The binder covered a patch of strands and neighbouring loops on a carboxypeptidase regulatory-like domain-containing protein from Blastopirellula, a surface that mixed small hydrophobic side chains with polar and charged ones. Every structure and binding effect here was computed rather than measured, and could be mistaken.

Target sequence: MIYYRFCCIAVLFLTLGCDPAASPNSATVSGVVTLNGASLNSGRIYFNVDNGSAVRSAEIQVDGSYQVVDVPAGVAGVAIMVPPAPSMPSNDPTAPAVAISNVTPVSIPKKYEKVETSKLTYEIVPGEQTRDIHLQ

The starting binder was this nanobody, numbered sequentially rather than by an antibody scheme: QVQLQESGGGLVQPGGSLRLSCAASGLIFFIYEMSWYRQAPGKERELVATTGPFGGGTQYADSVKGRFTISRDNAKNTVSLQMNSLKPEDTAVYYCNLEGYLDGREKNYWGQGTQVTVSS

Modelled complex:
């Protein structure tokens, strides 16, 4: 297999700012995660890849968008974790005020938290691709 | 094209053992839940054993716990059911089932079944 389609410029220029050459079997996956049509606003998306031997993950942004880099091509199982909102400020007058996030996390069904139960499985091809994830 | 081929059924005496095998082609095995079902004459089909996708755990019907063992070999695309201490009540047609999801589509595959008969 010849890699110079993906790597030739990096070798020729020897620069600190050169992007790493993508593996011919790797992908960048982007998209938006929704629940019942509404975008999530926090959490983390996990891609279980390489027949379960590797995990790639990314933060879910406040607009529901995500981008996962260096995903091996092949079939991936997906799980999503949304941590609970930070604790409410204490009524204890000696406790310091806790900054409250300006977003309320969108709660998702527990089945999406594990690849074994999520039913979110996708074929990932090399290169850039968009994969919107619609939870219900 | 996905195809399931079951084997290993037959006639056996009470207390005996059989090993059923189901070979699959045309898919990546790791992502599927794999199950054995059985159907005795005049009865509804029942789940016997299941093994989860992505290295998930196993579950067994109460009537077979301790006697039957499900196993999968993802490299060979096979699922097996080791059946020990067989009883006449285990007489049925046994079906291999693979269930999963890919690109938003449910995938559900059944074998044609293999007869197991336990009789003296």
């Amino acid at each position: 297999m010849i890699y110079y389609r993906f790597c030739c410029i990096a070798v020729l220029f020897l620069t600190l700012g050169c992007d790493p050459a993508a593996s011919p079997n790797s992908a960048t996956v982007s998209g938006v995660v929704t629940l019942n049509g509404a975008s999530l606003n926090s959490g983390r998306i996990y891609f279980n890849v390489d027949n379960g031997s590797a995990v790639r993950s990314a933060e879910i942004q406040v607009d529901g968008s995500y981008q996962v880099v260096d995903v091996p091509a092949g079939v991936a199982g997906v799980a999503i974790m949304v941590p609970p909102a930070p604790s409410m400020p204490s009524n204890d007058p000696t406790a310091p005020a806790v900054a409250i996030s300006n977003v309320t996390p969108v709660s998702i069904p527990k089945k999406y938290e594990k690849v074994e139960t999520s039913k979110l499985t996708y074929e990932i091809v090399p290169g850039e691709q968009t994969r919107d994830i619609h939870l219900q | 094209q996905v195809q399931l081929q079951e084997s290993g059924g037959g006639l056996v005496q009470p207390g005996g053992s059989l090993r059923l095998s189901c070979a699959a082609s045309g898919l990546i095995f790791f992502i599927y839940e794999m199950s054995w079902y059985r159907q005795a004459p005049g009865k509804e089909r029942e789940l016997v054993a299941t093994t989860g996708p992505f290295g998930g755990g196993t579950q067994y019907a109460d009537s077979v716990k301790g006697r039957f063992t499900i196993s999968r070999d993802n490299a060979k695309n096979t699922v097996s059911l080791q059946m020990n201490s067989l009883k006449p009540e285990d007489t049925a047609v046994y079906y291999c089932n693979l269930e999963g999801y890919l690109d938003g589509r449910e995938k559900n595959y059944w074998g044609q079944g293999t007869q197991v008969t336990v009789s003296s």

In the starting model, CDR1 lay against the target's N51, G52, V75 and T121, and CDR2 against G77, V115 and E116. CDR3 ran along the strand from T121 to E123 and also reached K119 and R131.

The first mutant combined I28->K in CDR1 with D103->P in CDR3. The binder's I28 had rested on the target's V75. D103 had shared a backbone hydrogen bond with T121, hydrogen-bonded to the backbone of E123 and formed a salt bridge with R131. With both substitutions, the predicted hold on the target loosened, and the starting design stayed. The mutant could not be placed reliably. Proline lacks both an amide hydrogen and a charge, and lysine may suit valine poorly, so either could have been responsible.

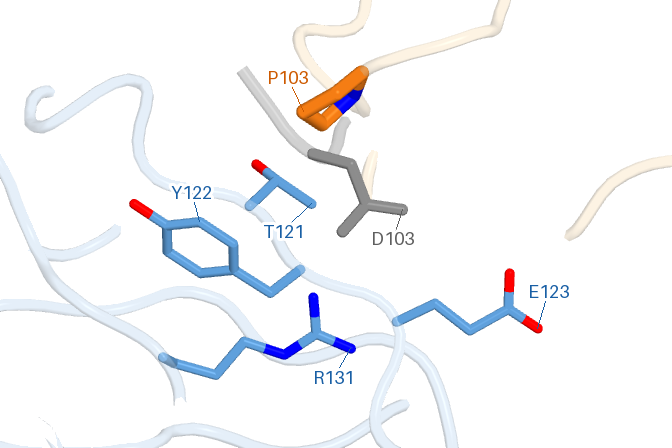
D103->P beside the target's T121, Y122, E123 and R131, with the old side chain gray, the new one orange and target residues blue. Each close-up shows one of several predicted models, with close polar atoms joined by dashes; the description keeps to bonds found in a majority of the models.

D103->G, made alone, removed the side chain that had engaged the target's E123 and R131. The predictions suggested that this binder may well bind less avidly than the starting design, and it was dropped. Glycine kept the backbone bond with T121 but lost the other interactions. Backbone pairing alone was apparently not enough, and the extra flexibility may also have been costly.

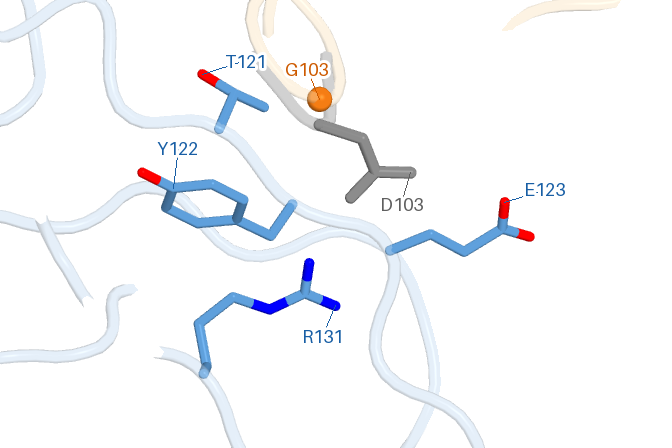
D103->G with the target's T121, Y122, E123 and R131.

In CDR2, P53->Y replaced a proline that had leaned against the target's E116. The variant was expected to lose much of the starting design's affinity and was set aside. No dependable binding mode emerged. A large aromatic ring may not have fitted there, or the loop may have needed proline's restricted backbone.

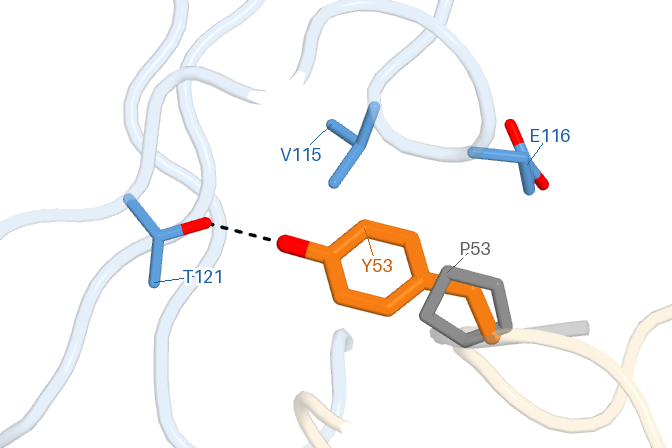
P53->Y with the target's V115, E116 and T121.

Next door, F54->H changed the binder ring that had covered the target's G77 and V115. The result was a large predicted loss of affinity, leaving the starting design in place. The mutant's position on the target was uncertain. Glycine leaves room for a flat ring and valine offers a hydrophobic neighbour, so the smaller, more polar histidine was probably a poor match.

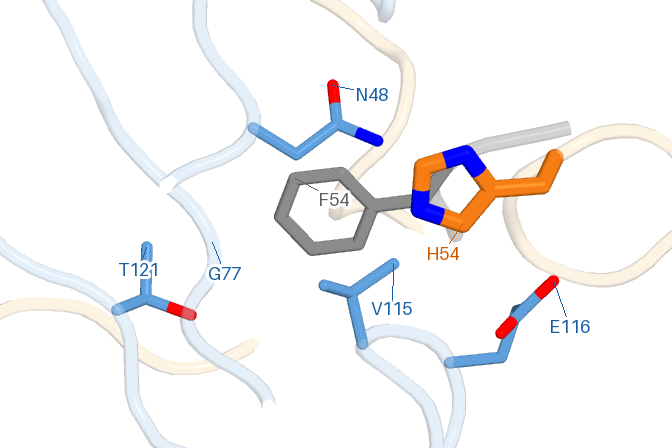
F54->H with the target's N48, G77, V115, E116 and T121.

F54->S was then paired with L102->A in CDR3, shortening the side chains that had met the target's G77 and V115, and T121 and Y122, respectively. The modelled complex was likely far looser than with the starting design, and neither substitution was kept. It gave no trustworthy contacts. Hydrophobic surface had been stripped from two loops at once, a plausible cause that could not be apportioned between them.

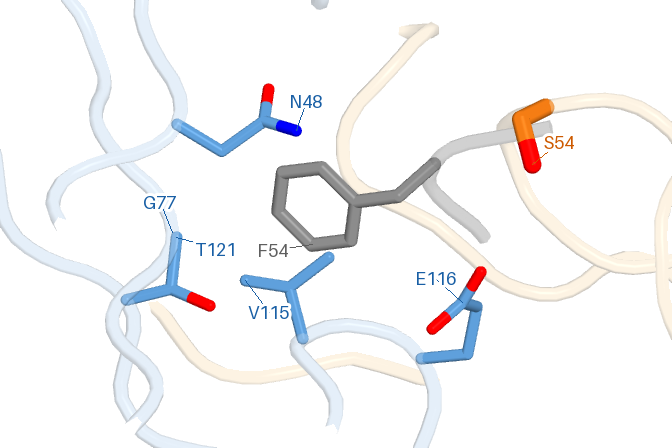
F54->S, laid onto the earlier design's pose, with the target's N48, G77, V115, E116 and T121.

D103->E lengthened the binder's acid by one methylene. The aspartate had bonded to the target's T121, E123 and R131, while sitting close to the like charge of E123. In this binder, the substitution boosted predicted binding, and the mutant became the best design so far. Glutamate kept the hydrogen bonds and the salt bridge, added contact with Y122 and no longer showed the close approach of like charges. Its longer reach probably let it serve R131 with less repulsion.

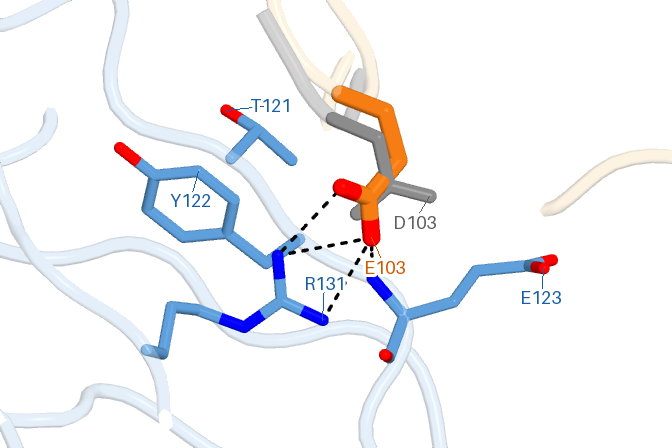
D103->E with the target's T121, Y122, E123 and R131.

On that background, F30->Y and Y32->F were made together in CDR1. F30 had lain against the target's N51 and G52, whereas Y32 had no lasting contact. The computed hold on the target tightened, and both were carried forward in the new best design so far. Y30 lay against D50 and N51 and hydrogen-bonded to the backbone of V75, while F32 still made no persistent contact. The new hydroxyl offered a plausible explanation, but an indirect effect of F32 could not be excluded.

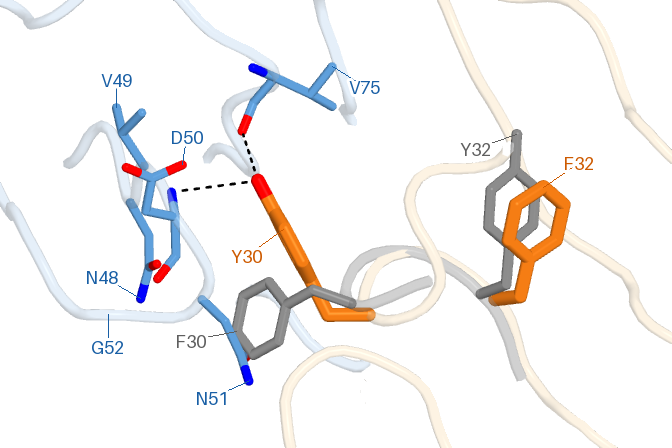
F30->Y and Y32->F with the target's N48, V49, D50, N51, G52 and V75.

G55->N added a side chain to a CDR2 residue that had only grazed the target's N51. By prediction, this binder may well bind about as avidly as the best design so far, which was retained. Asparagine also just brushed N51, suggesting that this position lay at the rim, where a small polar group had little to gain or disturb.

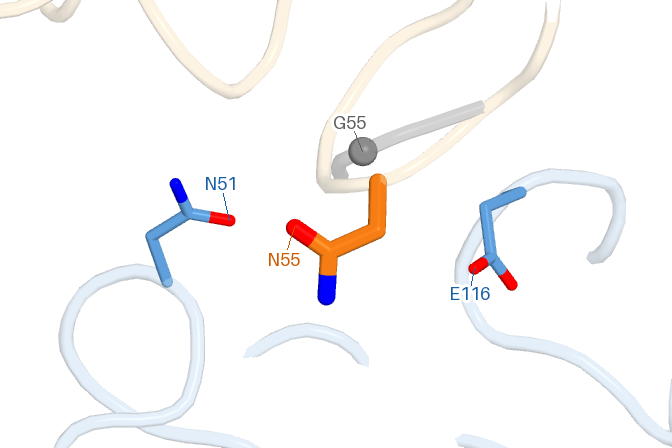
G55->N with the target's N51 and E116.

L102->Y and E103->S altered adjacent CDR3 residues. The leucine had sat against the target's T121 and Y122, and the glutamate had engaged the same strand and R131. The variant was predicted to lose a great deal of affinity relative to the best design so far and was discarded. It could not be positioned with confidence. Serine could not supply the salt bridge, and tyrosine may have been too bulky, but their effects were not separated.

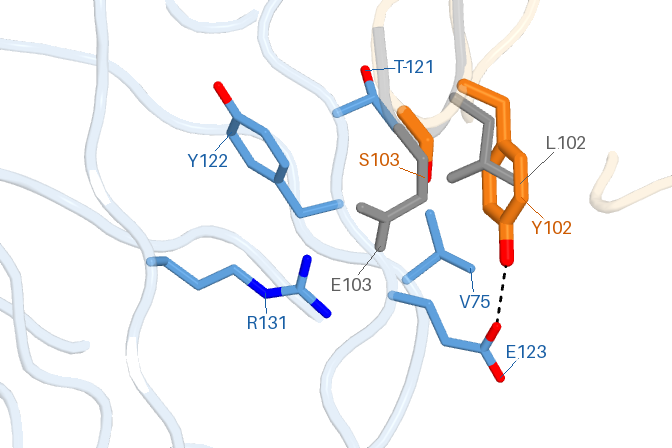
L102->Y and E103->S with the target's V75, T121, Y122, E123 and R131.

P53->L put a branched hydrophobic residue where the binder's proline had touched the target's E116. Predicted affinity fell far below that of the best design so far, so proline stayed. Leucine still touched E116, and the binder's F54 gained contact with N51. These contacts did not explain the loss, though the change at F54 hinted that the loop had shifted.

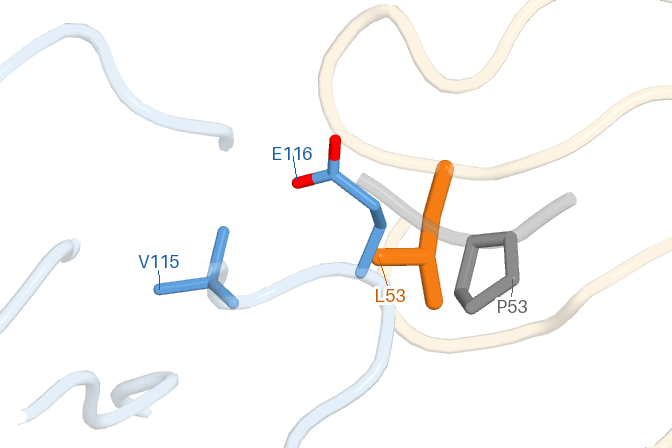
P53->L with the target's V115 and E116.

Another mutant joined P53->A with Y101->F in CDR3. P53 had met the target's E116, while Y101 had lain along K119 and hydrogen-bonded to T121 through its own backbone. The predicted complex was likely looser than with the best design so far, and the pair was not adopted. F101 preserved both interactions, but A53 scarcely reached E116. That pointed toward the missing proline, without ruling out a role for the tyrosine hydroxyl.

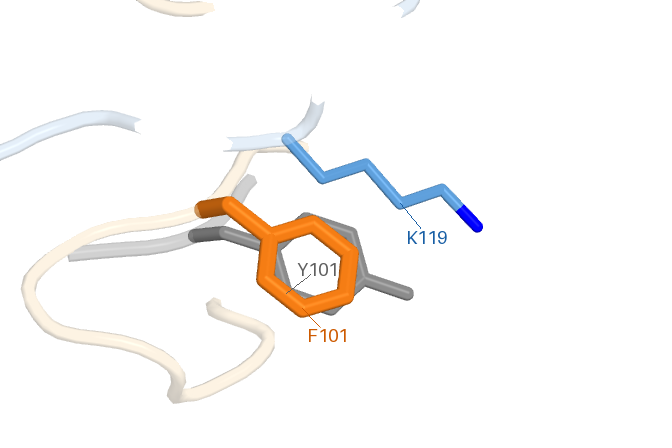
Y101->F with the target's K119.

P53->Q offered a flexible, polar side chain in place of the proline beside the target's E116. In this binder, it reduced predicted binding, and the best design so far stood. Glutamine maintained the contact but formed no hydrogen bond. Since aromatic, aliphatic and polar replacements had all fared worse, proline's value probably lay in shaping the loop next to F54.

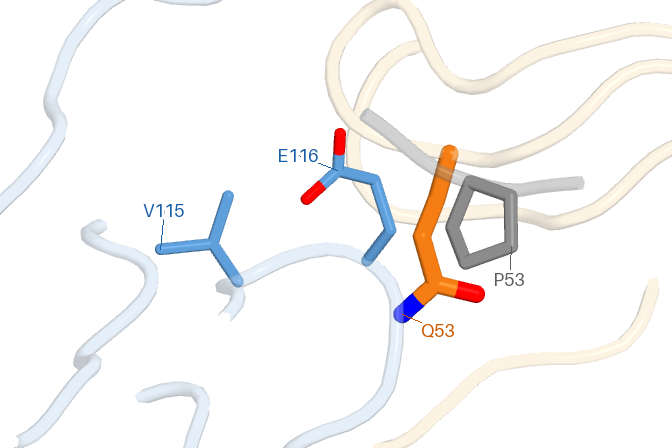
P53->Q with the target's V115 and E116.

F54->D and E103->K changed the binder's charge at two sites: the ring over the target's G77 and V115, and the acid paired with R131. The predicted hold loosened greatly against the best design so far, and both were rejected. No credible arrangement of the complex was found. Aspartate would bring charge to a nonpolar spot near E116, and lysine would face a positive arginine, so either might have been damaging.

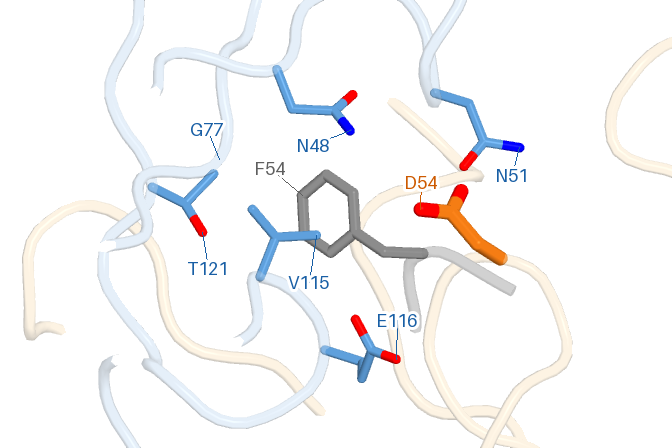
F54->D, laid onto the earlier design's pose, with the target's N48, N51, G77, V115, E116 and T121.

I31->P in CDR1 came with F54->Y in CDR2. I31 had contacted the target's T121, and F54 its G77 and V115. The models suggested that this binder may well bind far less avidly than the best design so far, and it went no further. P31 touched V75 and T121, and Y54 added E116 to the ring's contacts. However, the binder's Y30 traded D50 for G52 and lost its hydrogen bond to V75, while P53 lost E116. Proline may have distorted CDR1, or the hydroxyl may have displaced CDR2.

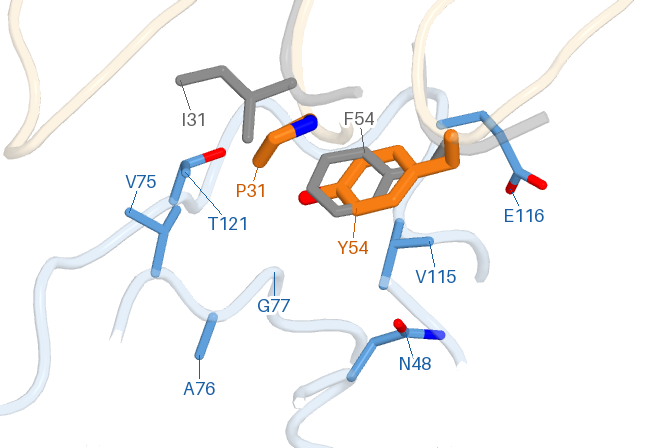
I31->P and F54->Y with the target's N48, V75, A76, G77, V115, E116 and T121.

I28->T and M34->A trimmed two CDR1 side chains. I28 had rested on the target's V75, and M34 had no consistent contact. The variant was expected to gain affinity and became the best design so far, carrying both substitutions. T28 still touched V75, and A34 still had no regular partner, so the contacts left the gain unexplained. A subtle change in how CDR1 sat was possible, but neither substitution was tested alone.

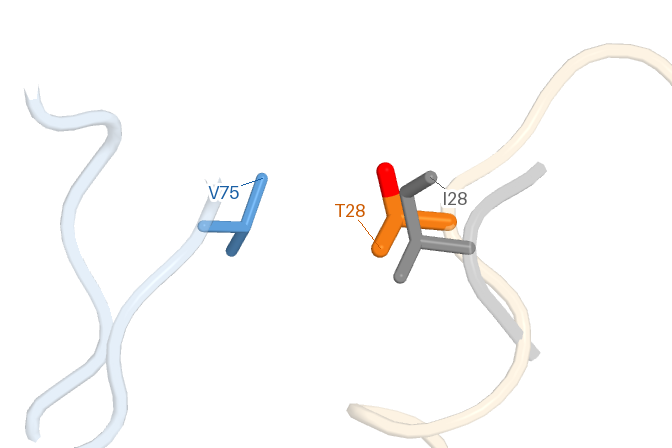
I28->T with the target's V75.

L102->Y was then combined with E103->D. The binder's leucine had contacted the target's T121 and Y122, and its glutamate had touched Y122 besides bonding to T121, E123 and R131. The outcome was a large predicted loss of affinity against the best design so far, and neither was kept. Y102 lay instead against V75 and E123, hydrogen-bonding to the latter. D103 retained the polar interactions, but neither residue now touched Y122. Losing that packing probably outweighed the new bond, although the blame could not be divided.

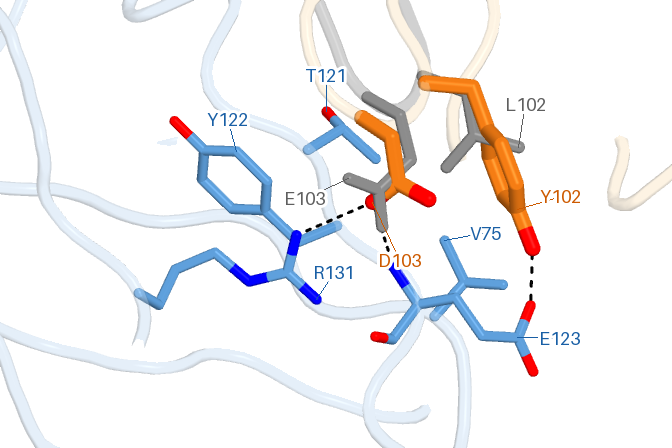
L102->Y and E103->D with the target's V75, T121, Y122, E123 and R131.

The best design overall carried I28->T, F30->Y, Y32->F, M34->A and D103->E, and was predicted to bind far better than the starting nanobody.

Final sequence: QVQLQESGGGLVQPGGSLRLSCAASGLTFYIFEASWYRQAPGKERELVATTGPFGGGTQYADSVKGRFTISRDNAKNTVSLQMNSLKPEDTAVYYCNLEGYLEGREKNYWGQGTQVTVSS

Its interface was modelled with confidence and also included hydrogen bonds from the binder's Y30 to the backbone of the target's D50, and from framework N74 to the target's N51.

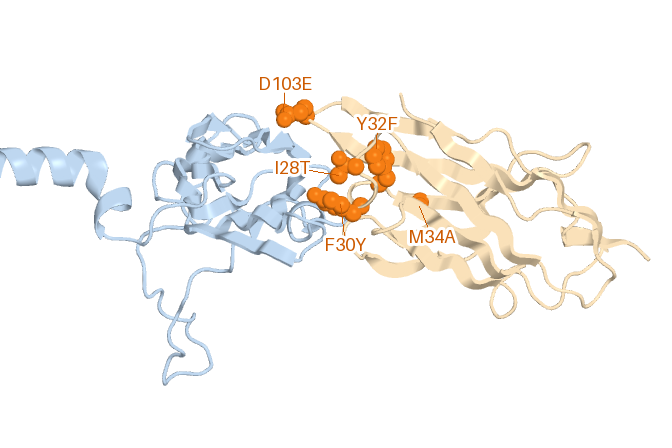
The whole final complex, with the target pale blue, the binder pale orange and side chains that differ from the start as orange spheres.

Overall, the predictions favored a CDR3 that followed the target's T121 to E123 strand, with an aromatic residue at 101 against K119, leucine at 102 against T121 and Y122, and glutamate at 103 reaching R131. In CDR2, they favored proline at 53 and phenylalanine at 54 over the target's G77 and V115, while 55 tolerated asparagine. In CDR1, they favored tyrosine at 30 within reach of the target's backbone, with T28 and I31 against V75, though the gains there came from paired substitutions, so F32 and A34 were worth keeping too. They argued against replacing P53, making 54 more polar, or shortening or removing the acid at 103. On the weaker evidence of double mutants, they also disfavored lysine at 28, proline at 31, and alanine or tyrosine at 102.